# Mutating a nanobody against a bacterial DUF2169 protein

The target is a bacterial DUF2169 domain-containing protein.

Target sequence: MKITLTPVYMDAPLVLERAGDVLTLNGTAYDFTPLPEGATLPRAAVGCDWLASDVARVDGALQLTLILPHGGHAPPRTLFPAPVIDPPDGPVPLPPFSTSVPTPATEDDTDGN

Starting nanobody, numbered sequentially rather than by an antibody scheme: EVQLVESGGGLVQPGRSLTLSCAASGFTSRDYAMGWYRQAPGKQRELVAAIEGGDTYIADSVKGRFTISRDNAKNSIYLQMNSLRPEDTALYYCALRVYVKSGGGYYSELYWGQGTQVTVSS

Predicted structure:
């Protein structure tokens, strides 16, 4: 499974979970198990607001693009995200929605000697 | 039209330094981020460094050797590459992510430069 991410600045975070060919996005499950090899399911037919592409099965693996929501303090790694390749079942790690609320020690940890 | 102009690539010996620059133009959004990717022959393009506001990212493979900086007045970024190694040989691409308001969020577009070649060889 290859999940490409496209960043969008917005207020709502995404929680992504995987169970085989089932993706659960903020508690709503989308089952791609019926999608045959070499077929493409149009984005409009899926009806998922987080989906930013059609869904294809290529070499046995799903390929799709999801919106990656982030806030105003997202770290640069969230703004240039790597694709998520073959994540394990369960919670799928995504780049941070935002930087953690800074503590004074965190902001002072950059020691530029 | 969005343009990214890279410069500073070349052939250098191992242990030497190079500075890459990228100037971005042709967009009006104040909400943007920039970064450097590289692609060695037969390998996937990988993020090397990125900057947005005062926040930076440097990939673990080059941490301690490469740094990124920005000149906001010129919409330009720089990659300082020190202690260059043969494995740093790649085509280096500037990337620009620009946010544009659409519907309920700021959707983004990703632009690429043409690339500048860095070759590290004896």
């Amino acid at each position: 499974m290859k999940i490409t991410l496209t960043p969008v600045y917005m207020d709502a975070p995404l929680v992504l979970e995987r169970a085989g060919d089932v993706l659960t996005l903020n508690g709503t499950a989308y089952d791609f198990t019926p999608l045959p090899e070499g077929a493409t399911l149009p984005r409009a037919a899926v009806g998922c607001d987080w989906l930013a592409s059609d869904v294809a099965r290529v070499d046995g693996a799903l390929q799709l693009t999801l919106i990656l929501p982030h806030g105003g303090h997202a770290p640069p790694r969230t703004l240039f995200p790597a694709p998520v390749i073959d994540p394990p079942d369960g919670p799928v790690p995504l780049p941070p929605f935002s930087t953690s609320v800074p503590t004074p020690a965190t902001e002072d940890d950059t020691d530029g000697n | 039209e969005v343009q990214l102009v890279e410069s500073g690539g070349g052939l250098v010996q191992p242990g030497r330094s190079l500075t890459l620059s990228c100037a971005a133009s042709g967009f009006t959004s104040r909400d943007y981020a920039m970064g450097w990717y590289r692609q060695a022959p037969g390998k996937q393009r990988e993020l090397v460094a990125a900057i947005e506001g005062g926040d930076t990212y440097i990939a673990d493979s080059v941490k301690g050797r490469f740094t990124i900086s920005r000149d906001n007045a010129k919409n330009s970024i720089y990659l300082q590459m020190n202690s260059l190694r043969p494995e740093d040989t790649a085509l280096y691409y500037c990337a620009l992510r620009v946010y544009v308001k659409s519907g309920g969020g700021y959707y983004s577009e990703l632009y690429w430069g043409q690339g500048t070649q860095v070759t590290v060889s004896s």

All structures and changes in binding described here are computed predictions, not measurements.

## 1. Is the D55F variant predicted to outperform the starting nanobody?

No, it underperforms in the prediction, so the starting design remains the reference, the best design so far. The binder's Asp55, in CDR2, rests against target Pro76. With phenylalanine there, no reliable binding pose emerges, perhaps because the site suits a small polar group better than a bulky ring.

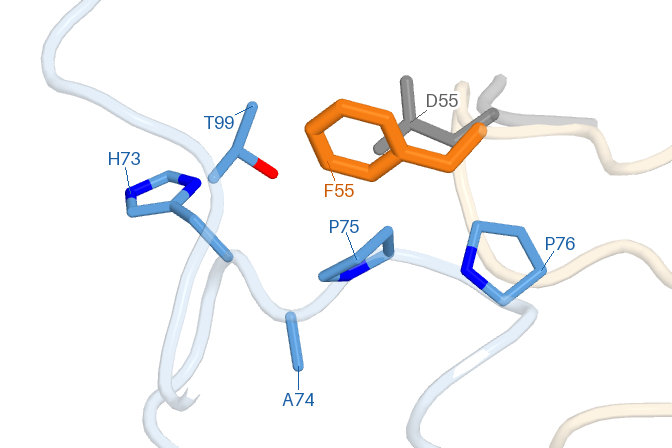
D55F overlaid on the earlier pose near target Pro75 and Pro76, with the old side chain gray, the new one orange and target residues blue. Each close-up shows one of several predicted models, with close polar atoms joined by dashes; the text goes by what most predictions agree on, which may be fewer bonds.

## 2. Does G35P give better predicted affinity than the reference has?

No, predicted affinity is poorer. The binder's Gly35, in CDR1, only grazes target Phe80, and the proline variant cannot be placed with confidence. Proline restricts the backbone and removes an amide hydrogen, which may distort this part of the nanobody.

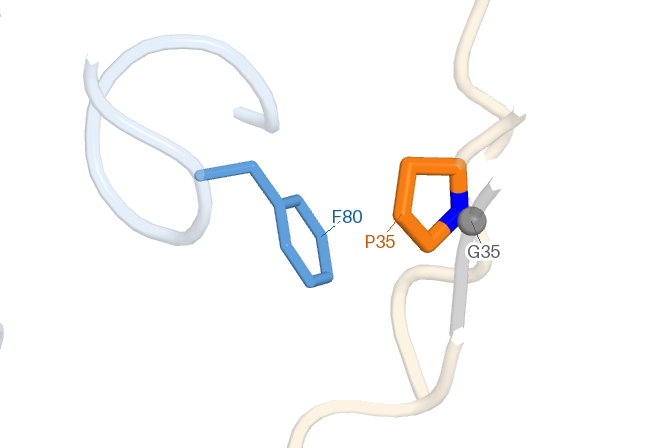
G35P beside target Phe80.

## 3. Does G35V compromise modelled recognition of the target?

Yes, modelled recognition suffers. The glancing contact with target Phe80 gives way to an uncertain pose. Although valine could in principle complement an aromatic ring, there may be no room for its branched side chain.

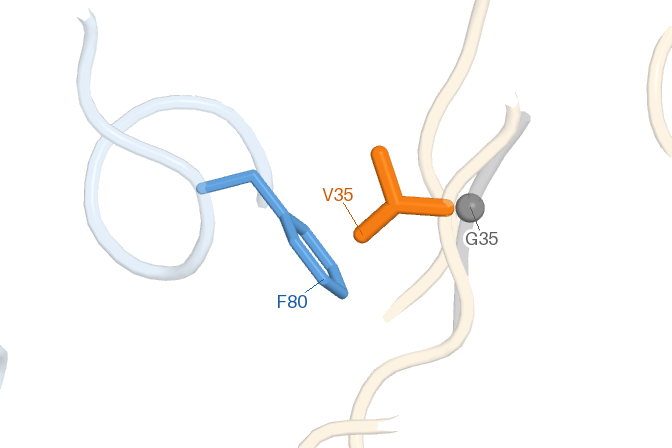
G35V superimposed on the earlier pose, with target Phe80.

## 4. Is Y107W likely to strengthen binding?

Yes, stronger binding is predicted, and Y107W joins the reference. The binder's Tyr107, in CDR3, lies against target Val8. Tryptophan keeps that contact and also reaches target Ile67, so its larger ring probably covers more of this hydrophobic patch on the target's strands.

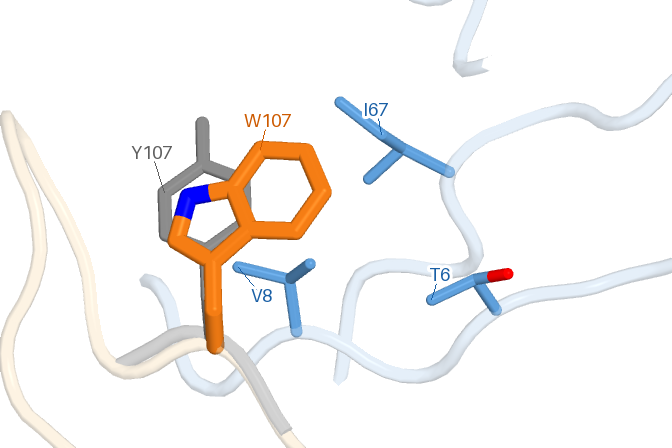
Y107W with target Thr6, Val8 and Ile67.

## 5. Is the variant with E52T and Y99F expected to outperform the reference?

No, it is expected to bind less well, and neither mutation is kept. In CDR2, Thr52 retains the contact of Glu52 with target Leu79 and adds target Pro76. In CDR3, Phe99 still touches target His70 and gains Leu79, but loses the tyrosine's hydrogen bond to His70 and its contacts with target Pro7 and Tyr9. These losses may outweigh the gains, though this variant cannot separate the two mutations.

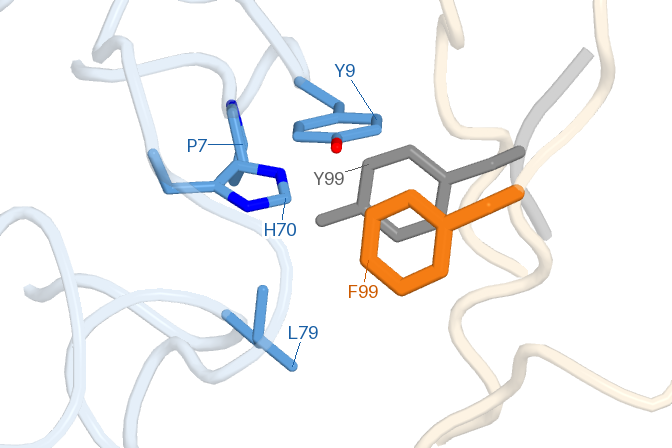
Y99F with target Pro7, Tyr9, His70 and Leu79.

## 6. Does D31F improve the computed affinity?

Yes, computed affinity is better, and D31F is carried forward with Y107W. Neither aspartate nor phenylalanine at this CDR1 position touches the target consistently, so the contacts do not explain the gain.

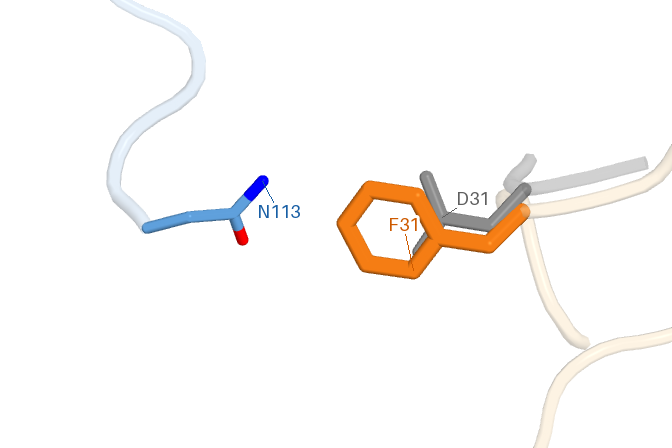
D31F shown with target Asn113.

## 7. Is R30D predicted to compromise recognition?

No, predicted recognition is essentially unaffected, and the reference keeps Arg30. This CDR1 position makes no lasting contact with the target before or after, which may be why reversing its charge matters so little.

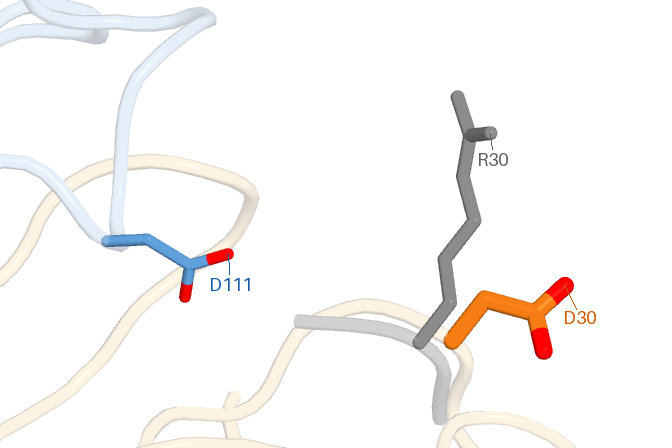
R30D shown with target Asp111.

## 8. Is Y99F alone likely to tighten binding?

No, it is predicted to weaken binding greatly. The binder's Tyr99 sits against target Pro7, Val8, Tyr9 and His70, and forms a hydrogen bond with His70. Phenylalanine keeps Pro7 and His70 and picks up target Leu79, but loses Val8, Tyr9 and the hydrogen bond. Since only the hydroxyl is removed, that group probably both supplies a polar anchor and holds the ring in position.

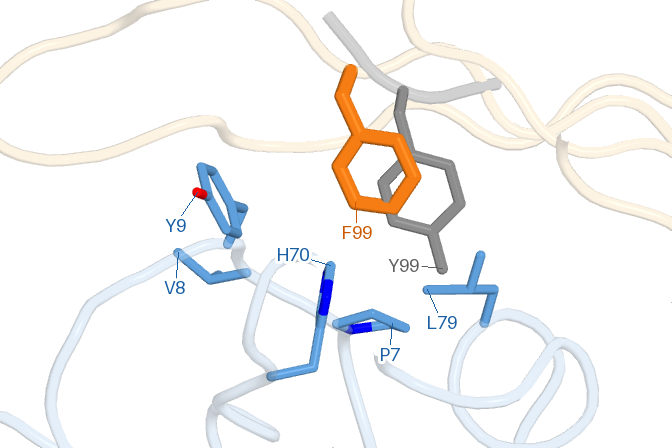
Y99F among target Pro7, Val8, Tyr9, His70 and Leu79.

## 9. Does the G35M variant outperform the reference in modelled binding?

No, its modelled binding is far worse. The binder's Gly35 just brushes target Phe80, while methionine leaves no dependable pose. Even a flexible side chain fares badly, like proline and valine before it, which suggests that the space left by glycine matters.

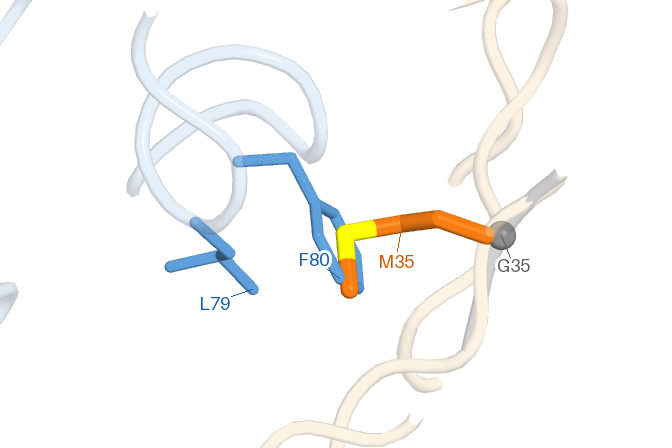
G35M laid onto the earlier pose, with target Leu79 and Phe80.

## 10. Does Y57W give the binder better predicted affinity?

No, predicted affinity is about equal, and the binder keeps Tyr57. Either ring at this CDR2 position leans on target Arg77. Unlike at binder position 107, tryptophan finds no additional partner, which may explain why its size brings no benefit.

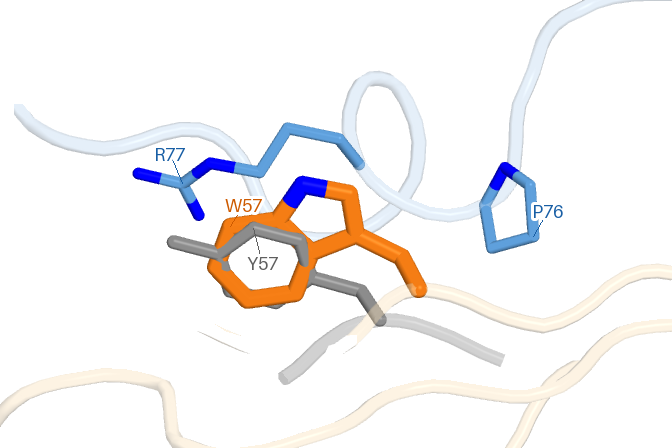
Y57W beside target Pro76 and Arg77.

## 11. Do W107I and S108F together compromise computed recognition?

Yes, computed recognition is severely compromised. In the reference's CDR3, Trp107 covers target Val8 and Ile67, while Ser108 forms a hydrogen bond with the backbone of target Pro7. The variant has no trustworthy pose. Losing the broad ring, trading a small hydroxyl-bearing residue for a bulky one, or both could be responsible.

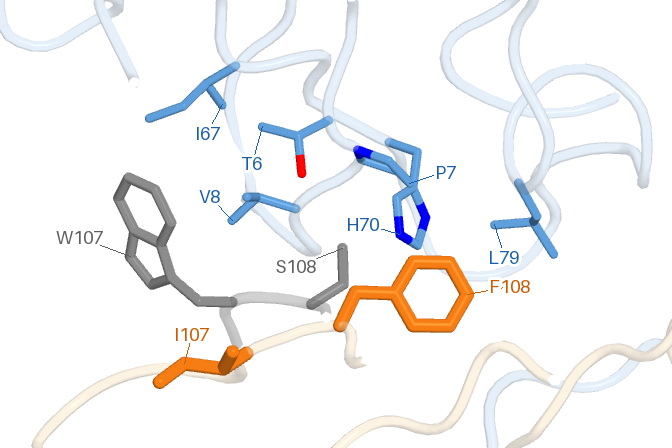
W107I and S108F with target residues including Pro7, Val8 and Ile67.

## 12. Is R30G likely to strengthen binding?

No, it is predicted to be neutral and is not kept. Like the binder's Arg30, glycine has no consistent contact with the target, so removing the side chain seems to cost the interface little.

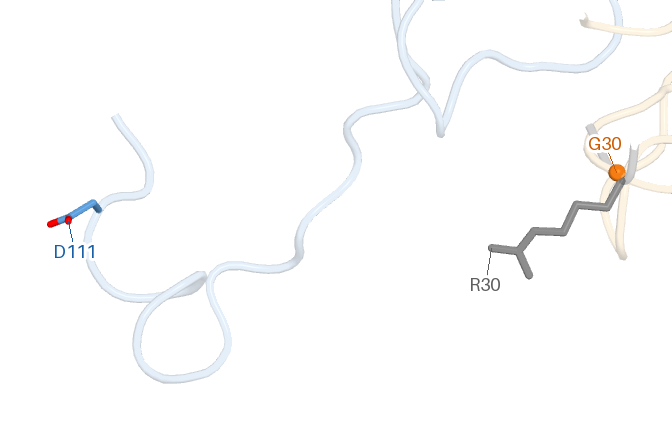
R30G shown with target Asp111.

## 13. Is the variant with G35M and R97Y predicted to outperform the reference?

No, it is predicted to underperform by a wide margin. The binder's Arg97, in CDR3, lies against target Pro7 and Phe80 and forms a hydrogen bond with the backbone of target Leu79, while its Gly35 skims Phe80. With both replaced, the pose is uncertain. G35M is already very damaging alone, so this result says little about R97Y.

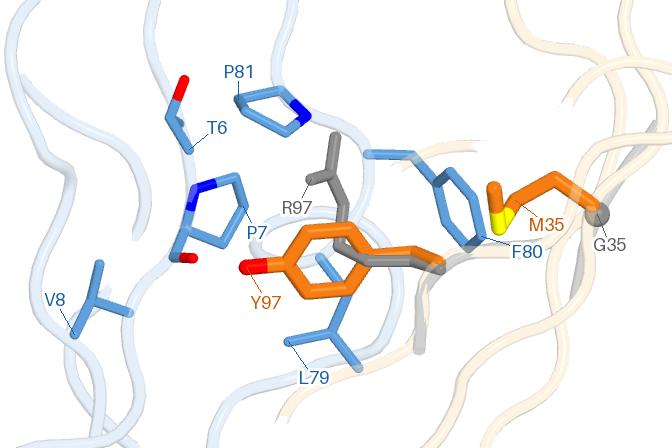
G35M and R97Y overlaid on the earlier pose near target Pro7, Leu79 and Phe80.

## 14. Does R97V give better expected affinity than the reference has?

No, expected affinity is much poorer, and no convincing pose is found. The binder's Arg97 offers a long chain to target Pro7 and Phe80 and a hydrogen bond donor to the backbone of target Leu79. Valine's short, nonpolar side chain cannot make that bond and probably lacks the reach for the same packing.

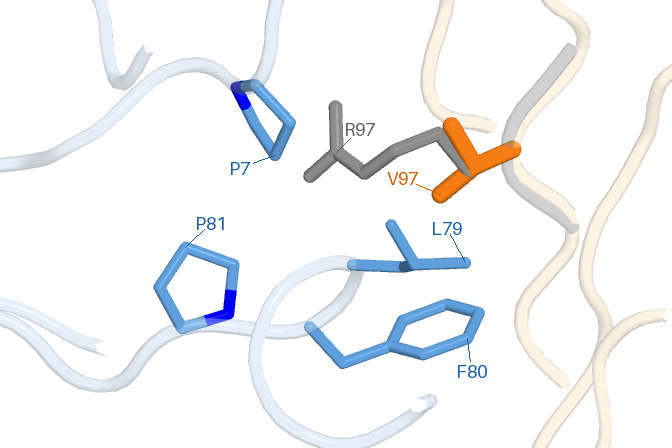
R97V placed on the earlier pose, with target Pro7, Leu79, Phe80 and Pro81.

## 15. Does A50Y compromise recognition in the prediction?

Yes, predicted recognition falls sharply. The binder's Ala50, in CDR2, fits against target Pro76 and Phe80, whereas the tyrosine variant cannot be positioned reliably. Where a methyl group already reaches the target, a large ring probably crowds it out.

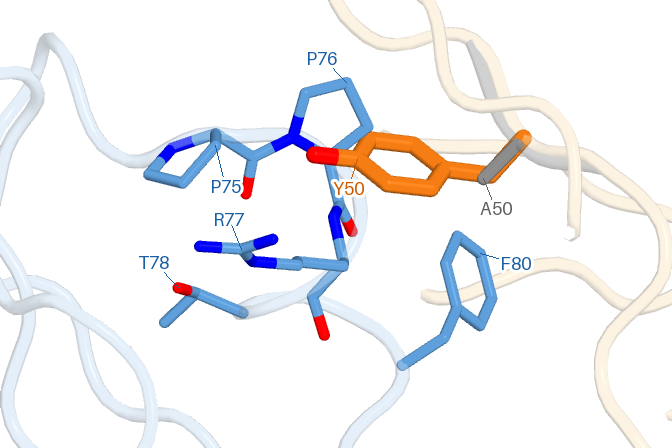
A50Y superimposed on the earlier pose near target Pro76, Arg77 and Phe80.

## 16. Is R30K likely to make binding stronger?

No, predicted binding is about the same, and the binder keeps Arg30. Lysine preserves the positive charge and likewise has no steady partner on the target. Together with the aspartate and glycine variants, this points to a tolerant position.

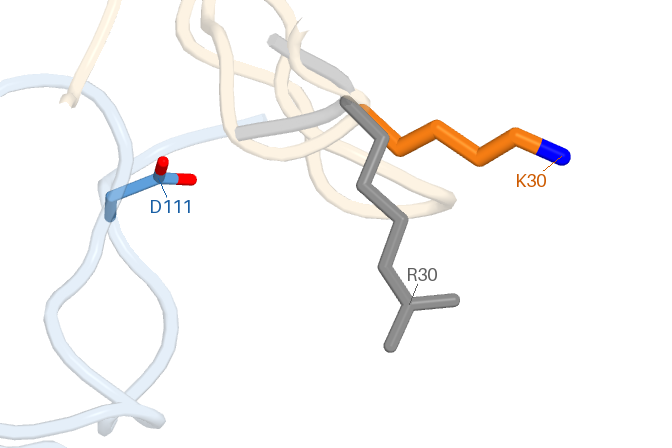
R30K shown with target Asp111.

## 17. Is the variant with E52Y and G105N expected to outperform the reference?

Yes, it is expected to bind better, and both mutations are kept. The binder's Tyr52 preserves the glutamate's contact with target Leu79, adds target Pro76 and forms a hydrogen bond with the backbone of target Gly72. In CDR3, Gly105 only grazes target Tyr9, whereas Asn105 settles against target Met10. The binder's Tyr99 also gains contact with target Leu79. The broader packing and new hydrogen bond plausibly help, but neither mutation can be credited alone.

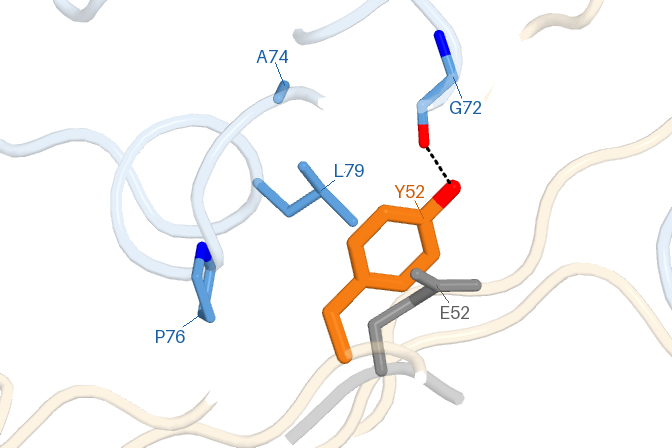
E52Y with target Gly72, Ala74, Pro76 and Leu79.

## Which design comes out best?

The best design carries D31F, E52Y, G105N and Y107W. It is predicted to bind far better than the starting nanobody, and its interface is modelled with confidence. In this complex the binder's Phe31 rests against target Tyr9, a contact that is not steady when D31F first appears.

Its sequence: EVQLVESGGGLVQPGRSLTLSCAASGFTSRFYAMGWYRQAPGKQRELVAAIYGGDTYIADSVKGRFTISRDNAKNSIYLQMNSLRPEDTALYYCALRVYVKSGGNYWSELYWGQGTQVTVSS

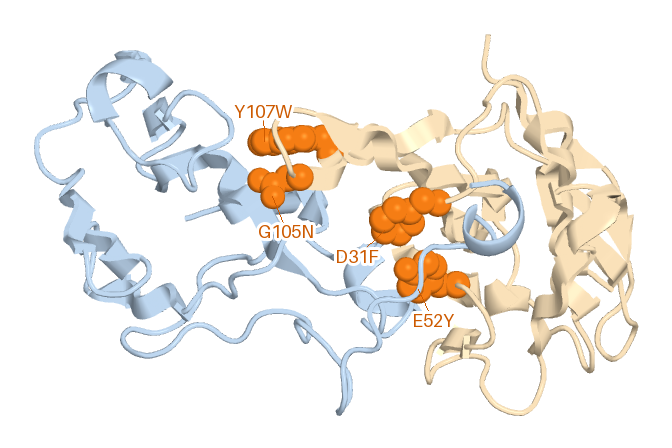
The whole final complex, with the target pale blue, the binder pale orange and the side chains that differ from the start as orange spheres.

## What does this target want from a binder?

The predictions favor a close fit around target Leu79 and Phe80. The binder's Ala33, Tyr37, Leu47, Ala50, Arg97 and Leu110 surround Phe80, apparently with little space to spare. They favor keeping glycine at binder position 35, a small residue at 50, and arginine at 97 for its reach and its hydrogen bond to the target's backbone.

Along the target's strands, the favored design combines aromatic packing with hydrogen bonds. The binder's Tyr99 bonds to target His70, its Tyr106 pairs backbone to backbone with target Tyr9, its Ser108 bonds to the backbone of target Pro7, and its Trp107 spans target Val8 and Ile67. The predictions also favor Phe31 in the binder, and Tyr52 with Asn105 as a pair.

They disfavor proline, valine or methionine at binder position 35, tyrosine at 50, phenylalanine at 55, valine at 97, loss of the Tyr99 hydroxyl, and W107I combined with S108F. The mutations tried at position 30 and the larger ring at 57 make little predicted difference.